A histidine on a loop of the target, a SnoaL-like domain-containing protein from Actinomycetes, marks the site where our 82-residue minibinder sits.

Target sequence: MSIDDISDFAALDPFFRIIREGLAGLVDGEHFFDLLAEDVVFEYVISVPGYPSRVQGRRAVADLYRGYGAGMVLHSADGLAVHRDPETSVVVLEYAVHGRTVHTGRAYDNHFVSVITVKDRRVTRWRDYLDPVAVFRAIGWPTEDR

Starting binder: SEERERKAKELKKQILELLDRLERGEDVEEVKEELKEKVRQLMRVYGEDAVKGYDEVREELHKRGDLKSAITFFNIFMSVPD

Co-folded model of the target and the binder:
Amino acid sequence: MSIDDISDFAALDPFFRIIREGLAGLVDGEHFFDLLAEDVVFEYVISVPGYPSRVQGRRAVADLYRGYGAGMVLHSADGLAVHRDPETSVVVLEYAVHGRTVHTGRAYDNHFVSVITVKDRRVTRWRDYLDPVAVFRAIGWPTEDR
Amino acid sequence: SEERERKAKELKKQILELLDRLERGEDVEEVKEELKEKVRQLMRVYGEDAVKGYDEVREELHKRGDLKSAITFFNIFMSVPD
């Protein structure tokens, strides 16, 4: 399956790199979206206003991520921890991403737990736990009084 | 200039009204397109100070406790090219 132009997603390169590292040996593919099954399901378990709760299909994930890159450019990702039971199809990744908002130049620093199911060398399910306060800070919402 | 300041004030008021309509679910696709256009005009009026225009709207939304509209406004603002 062809994704129009992978360069449209360059803003997410640090994230793509750390995920490929975390899933090394478990998945096949040339770029990030190749790692996904065509019928993959993505879920945002922690709800942020305006985020979808569920995204069905590789194409829909790519569409969502294209929108992400319009507002945010990641410059690094780190803190990878990989938790894998060799007898199950589930891998849990902890990692952080770091970037800046495009027009407003605010720092974005988030930490994720991604619960990923792999079958037949492809990701079939992806459940994200993220820090919504990181999103609030990136949009300039005051959070200091906490 | 005075004309520039007046236009900026009117645009911010219109943006806030459009965000309220959007939250009420009124004519969603039409309201989103009008919102993008008003944001585009706001950016032109502020020029190099476009971030100030963004922050003034965001601050008003914060005074209202309207986090959902603030996230929506952020996404719209970032989707509009320079």
């Amino acid at each position: 399956m062809s994704i129009d132009d992978i360069s449209d997603f360059a803003a997410l390169d640090p994230f793509f790199r750390i995920i490929r590292e975390g899933l090394a040996g478990l998945v096949d593919g040339e770029h990030f979206f190749d790692l996904l099954a065509e019928d993959v399901v993505f879920e945002y378990v922690i709800s942020v206003p305006g985020y979808p709760s569920r995204v069905q299909g590789r194409r829909a994930v790519a569409d969502l991520y294209r929108g992400y890159g319009a507002g945010m450019v990641l410059h690094s990702a780190d803190g990878l921890a990989v938790h894998r039971d060799p007898e199950t199809s589930v891998v849990v990744l902890e990692y952080a991403v770091h970037g800046r908002t495009v027009h407003t130049g605010r720092a974005y620093d988030n930490h994720f737990v991604s619960v990923i199911t792999v079958k037949d060398r492809r990701v079939t399910r992806w459940r994200d736990y993220l820090d919504p306060v990181a999103v609030f800070r990136a949009i300039g919402w005051p959070t200091e009084d906490r | 200039s005075e004309e520039r300041e007046r236009k900026a004030k009117e645009l911010k008021k219109q943006i806030l009204e459009l965000l309220d309509r959007l939250e009420r679910g009124e004519d969603v696709e039409e309201v989103k397109e009008e919102l993008k256009e008003k944001v585009r005009q706001l950016m032109r009026v502020y020029g190099e100070d476009a971030v100030k225009g963004y922050d003034e709207v965001r601050e008003e939304l914060h005074k209202r406790g309207d986090l959902k509209s603030a996230i929506t406004f952020f996404n719209i603002f970032m989707s509009v090219p320079d």

That histidine is H103. The binder's third and fourth helices cover it, its neighbor T104, and a largely nonpolar target surface including P49, I139 and W141. Every structure and outcome here is computed, with nothing measured at the bench. Each candidate is built on and compared with the reference, our best design so far.

## Candidate 1

Problem: What does F74W do in the binder's fourth helix?

Solution: Computed binding goes down, so F74 stays. Both rings touch target I139, but tryptophan trades target T101 for G71, suggesting that the larger ring sits less comfortably.

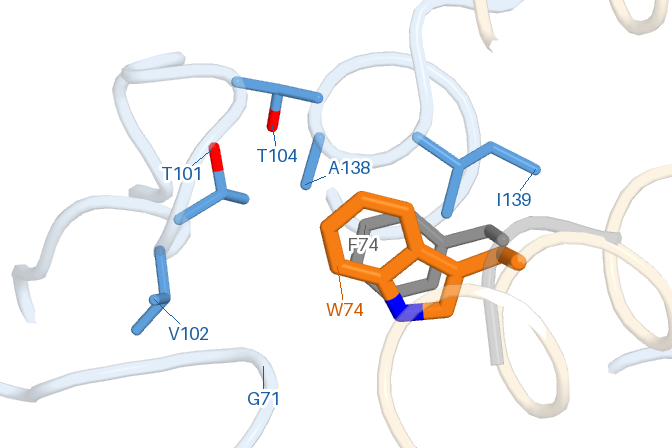
F74W near target G71, T101 and I139, with the old side chain gray, the new orange and target residues blue. These views use one predicted model apiece and draw its polar contacts as dashes; the description keeps to bonds found in a majority of the models.

## Candidate 2

Problem: How does L67W/F77A fare?

Solution: Computed binding goes down sharply, and no reliable complex is predicted. In the reference, L67 lies against target F136 and W141, and F77 against H103. Crowding at one position or a gap at the other could be responsible.

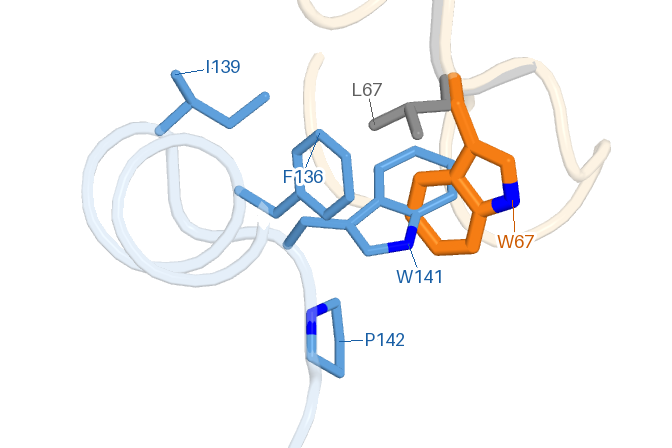
L67W, overlaid on the reference pose, near target F136 and W141.

## Candidate 3

Problem: What follows from R58S/F77D?

Solution: Computed binding goes far down, leaving the binder's placement uncertain. R58, though near the like-charged target R106, hydrogen-bonds to the backbone of target G140. Serine may fall short of that bond, while aspartate lacks the ring that covers target H103.

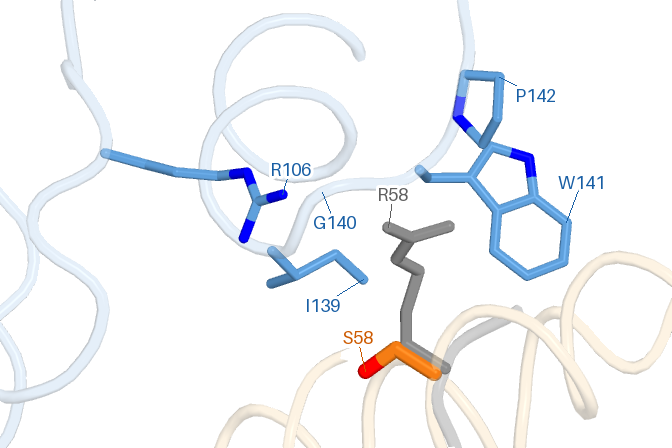
R58S, overlaid on the reference pose, near target R106 and G140.

## Candidate 4

Problem: What about two leucines, R58L/H62L?

Solution: Down goes computed binding, steeply, with no dependable structure to inspect. Leucine cannot make R58's side-chain hydrogen bond, and it may fit target W141 and P142 less well than the flat H62 ring.

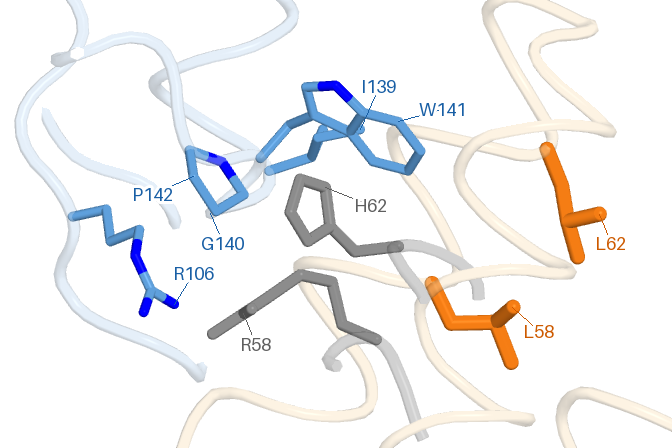
R58L/H62L, overlaid on the reference pose, near target G140, W141 and P142.

## Candidate 5

Problem: M78E introduces a charge. Which way does the prediction move?

Solution: Computed binding goes up, and this becomes the reference. Methionine simply rests against target G71, H103 and T104. Glutamate hydrogen-bonds to the backbones and side chains of H103 and T104, while binder F77 gains contact with T104. The carboxylate probably satisfies polar groups that this loop leaves exposed.

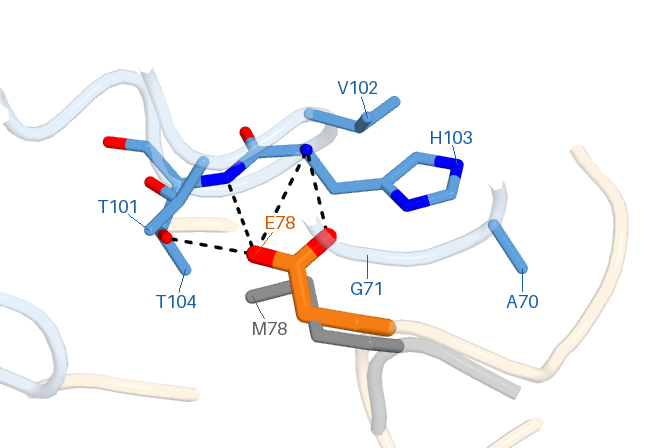
M78E beside target G71, H103 and T104.

## Candidate 6

Problem: Does M43L, in the second helix, matter?

Solution: Computed binding holds about level, and the reference stands. Neither side chain touches the target consistently, and a new contact between binder K68 and target G50 brings no evident benefit.

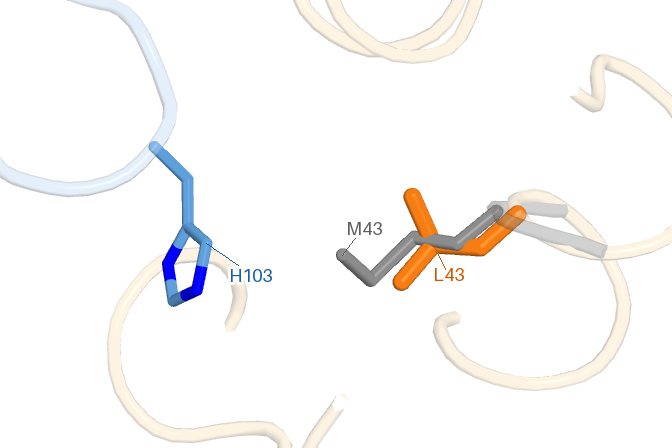
M43L with target H103.

## Candidate 7

Problem: What happens with F77L, one nonpolar residue for another?

Solution: Computed binding goes down heavily. Leucine still meets target H103 but loses T104, and binder E78 loses hydrogen bonds to both. The phenyl ring may help hold its neighbor against the loop.

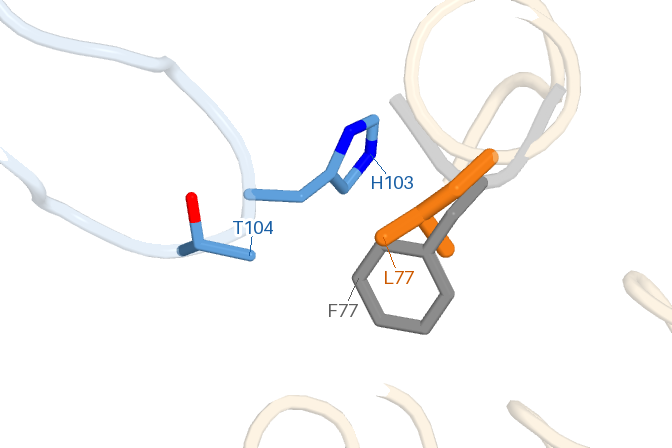
F77L beside target H103 and T104.

## Candidate 8

Problem: Where does E78S/V80L take us?

Solution: Far down in computed binding, without a credible docked arrangement. Serine is probably too short to reproduce E78's bonds. V80 only grazes target H103, but its swap may contribute too.

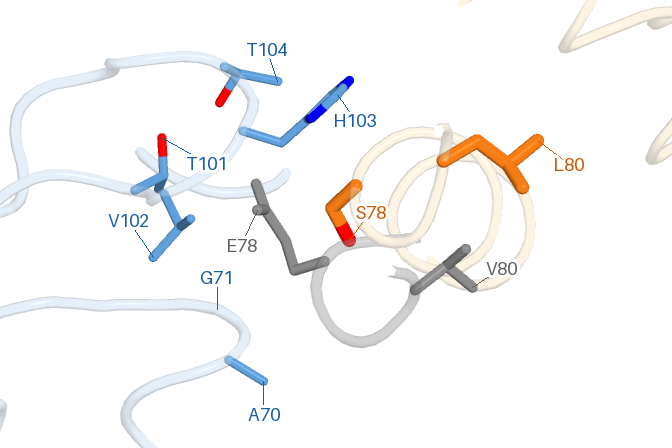
E78S/V80L near target G71, H103 and T104.

## Candidate 9

Problem: What do you expect from M43L/V51A?

Solution: Computed binding goes up, and both swaps enter the reference. L43 now reaches target H103, and A51 keeps contact with T104. Binder E78 gains target T101 while shedding some bonds to H103, and binder S79 meets target A70. Since M43L alone changes little, V51A seems to matter, by itself or with L43, perhaps by letting the helices settle closer.

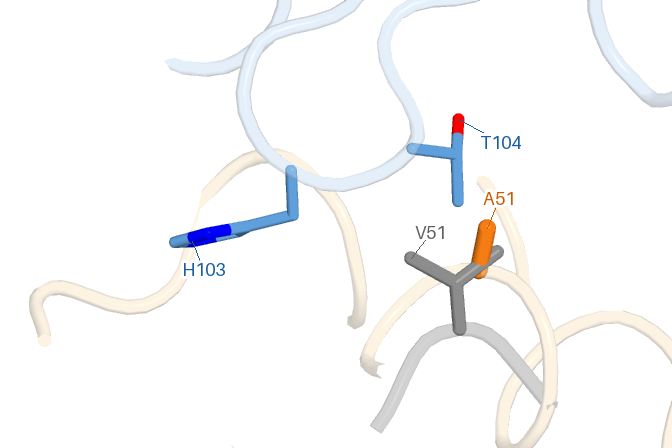
V51A beside target H103 and T104.

## Candidate 10

Problem: How does the design respond to Y54S?

Solution: Its computed binding goes down a long way. Tyrosine spans target T104 and I139 and hydrogen-bonds to the I139 backbone, whereas serine merely brushes T104. The long aromatic side chain apparently ties two parts of the site together.

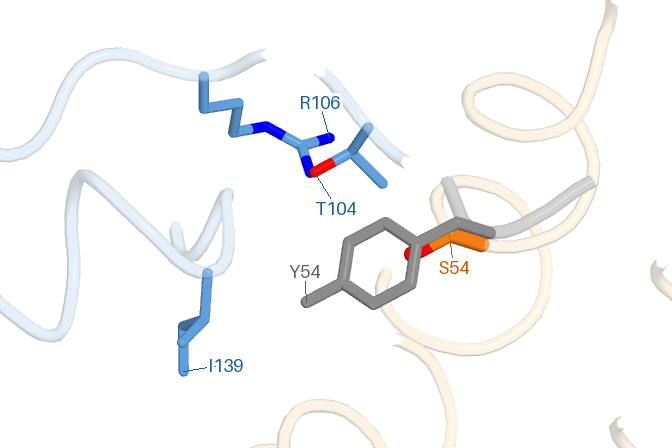
Y54S with target T104, R106 and I139.

## Candidate 11

Problem: What is the effect of G65T/S79M?

Solution: Computed binding goes down severely, and the prediction settles on no trustworthy complex. Binder G65 skims target W141 from a loop, and S79 touches target A70. Threonine could strain the loop, or methionine could crowd the interface.

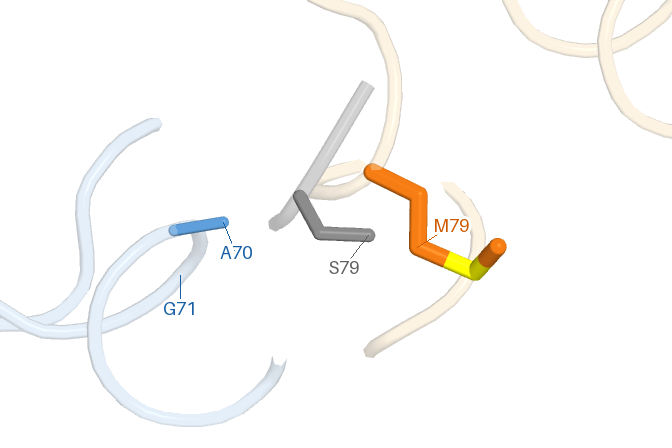
S79M, overlaid on the reference pose, near target A70 and G71.

## Candidate 12

Problem: With L43 and A51 in the binder, what does F77L do?

Solution: Again computed binding goes far down. Leucine keeps target H103 and loses T104, while binder L43, L67 and E78 part from target H103, P49 and T101, respectively. The ring seems to support the wider fit.

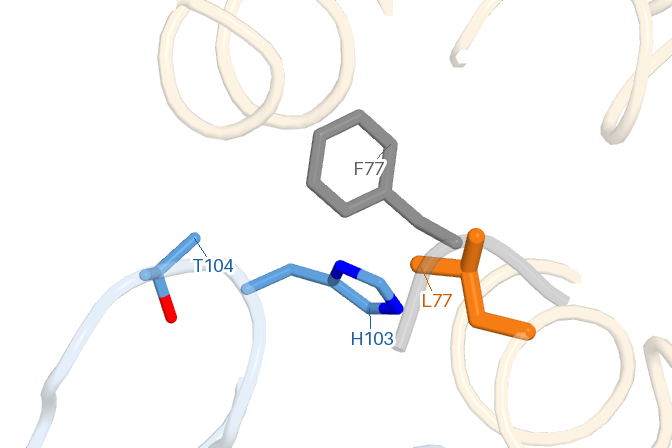
F77L near target H103 and T104.

## Candidate 13

Problem: How do three swaps, H62R/I71M/E78Q, add up?

Solution: They send computed binding sharply down. R62 retains target W141 and P142, and M71 adds target V135, F136 and I139. Q78, however, keeps only target G71, losing glutamate's hydrogen bonds to V102, H103 and T104. That loss is a plausible cause, though it is not isolated.

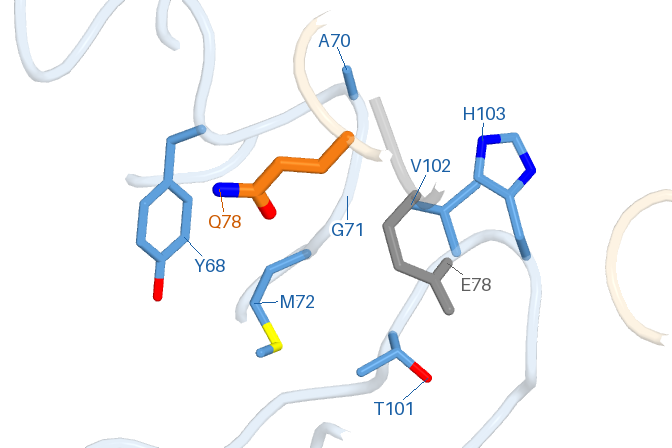
E78Q among target G71, T101, V102 and H103.

## Candidate 14

Problem: What comes of V39A/Y46M/A50V?

Solution: Computed binding goes up, and all three swaps carry forward. Binder V50 nestles against target H103, which alanine hardly reached, while A51 leaves target T104. Positions 39 and 46 make no lasting target contact before or after. Better cover of H103 may explain the gain, but indirect effects of those swaps remain possible.

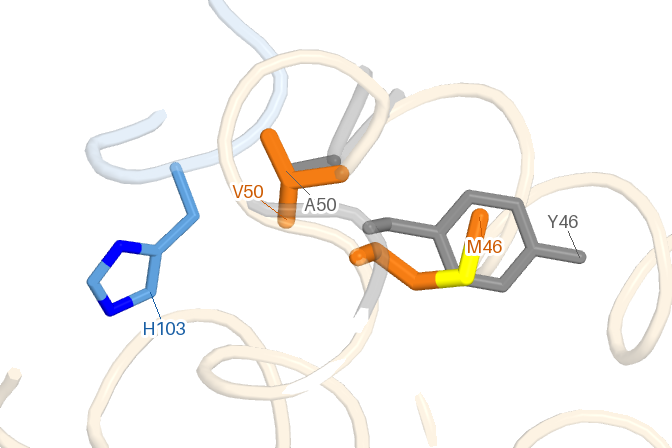
A50V/Y46M with target H103.

## Candidate 15

Problem: I71Y/F74S adds one ring and removes another. With what result?

Solution: Computed binding goes down steeply, and no convincing placement emerges. Binder I71 had touched target P49 and Y51, and F74 target T101 and I139. Tyrosine may be too bulky, or serine may leave a hollow.

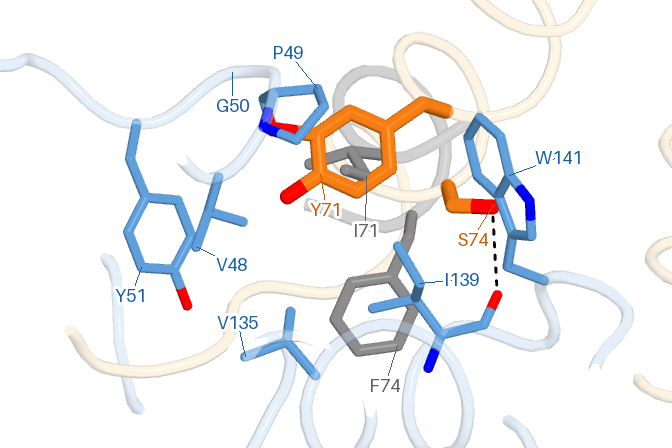
I71Y/F74S, overlaid on the reference pose, near target P49, Y51 and I139.

## Candidate 16

Problem: What would you predict for L43E/E78N?

Solution: Computed binding goes far down, and the binder shifts. E43 gains a hydrogen bond to target H103, but N78 abandons the loop bonds and lies against target Y68 and G71. Binder Y54 also loses target I139. Shorter, neutral asparagine probably anchors the helix poorly, although E43 may share responsibility.

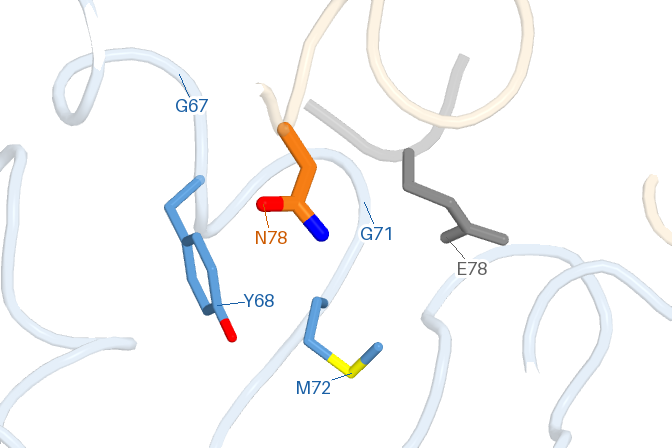
E78N near target Y68 and G71, with the reference overlaid on the new pose.

## Candidate 17

Problem: How about the adjacent swaps F77S/E78H?

Solution: Computed binding goes down by a wide margin. S77 scarcely reaches target A70, H78 retains only target G71, and binder Y54 detaches from target I139. Neither new residue holds H103 or T104, which likely loosens the interface.

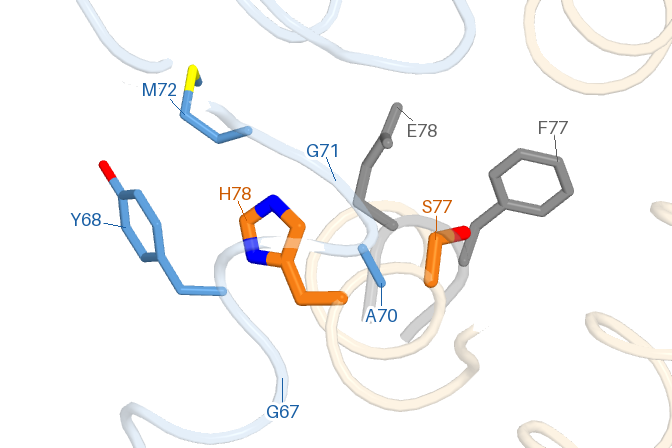
F77S/E78H near target A70 and G71, with the reference overlaid on the new pose.

## Candidate 18

Problem: What does L43K/H62S/L67I bring?

Solution: A large step down in computed binding. K43 adds a hydrogen bond to target H103, S62 keeps W141 and P142, and I67 loses P49. Binder F77 loses target T104, while E78 gives up T101 and its bond to V102 but gains one to H103. These mixed changes do not clearly explain so large a fall.

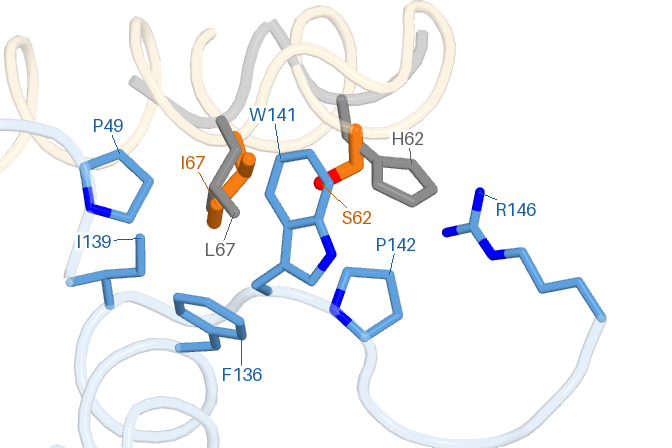
L67I/H62S near target P49, F136, W141 and P142.

## What this target wants

The best design is candidate 14, which carries V39A/M43L/Y46M/A50V/V51A/M78E and has far better predicted binding than the start.

Final binder: SEERERKAKELKKQILELLDRLERGEDVEEVKEELKEKARQLLRVMGEDVAKGYDEVREELHKRGDLKSAITFFNIFESVPD

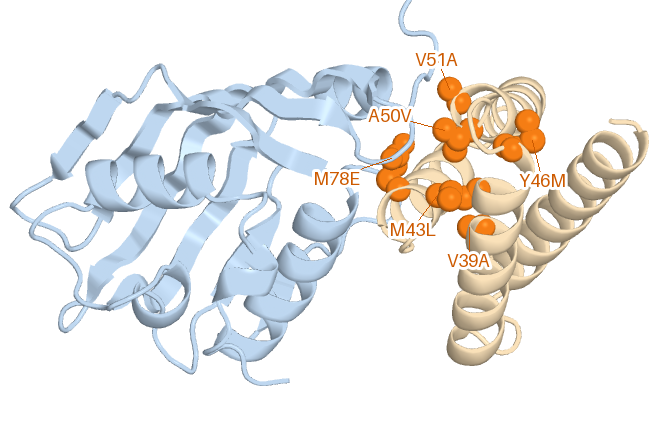
The final complex, with the target pale blue, the binder pale orange and side chains that differ from the start as orange spheres.

The predictions favor a binder that both hydrogen-bonds to the target's H103 loop and surrounds it with nonpolar side chains. Glutamate at binder position 78 supplies the bonds, with phenylalanine at 77 beside it. L43 and V50 flank the histidine, with a small alanine at 51, although these three arrive in combined swaps.

Across the site, the predictions favor tyrosine at 54 to bridge target T104 and I139, and phenylalanine over tryptophan at 74. Binder R58, H62, L67 and I71 cover the region around target G140, W141 and P49, but are never changed singly. The salt bridge from binder D55 to target R106 goes untested.

The clearest things to avoid are shrinking Y54 or F77. Every candidate that replaces E78 also has much lower computed binding, even when its other swaps add contacts elsewhere.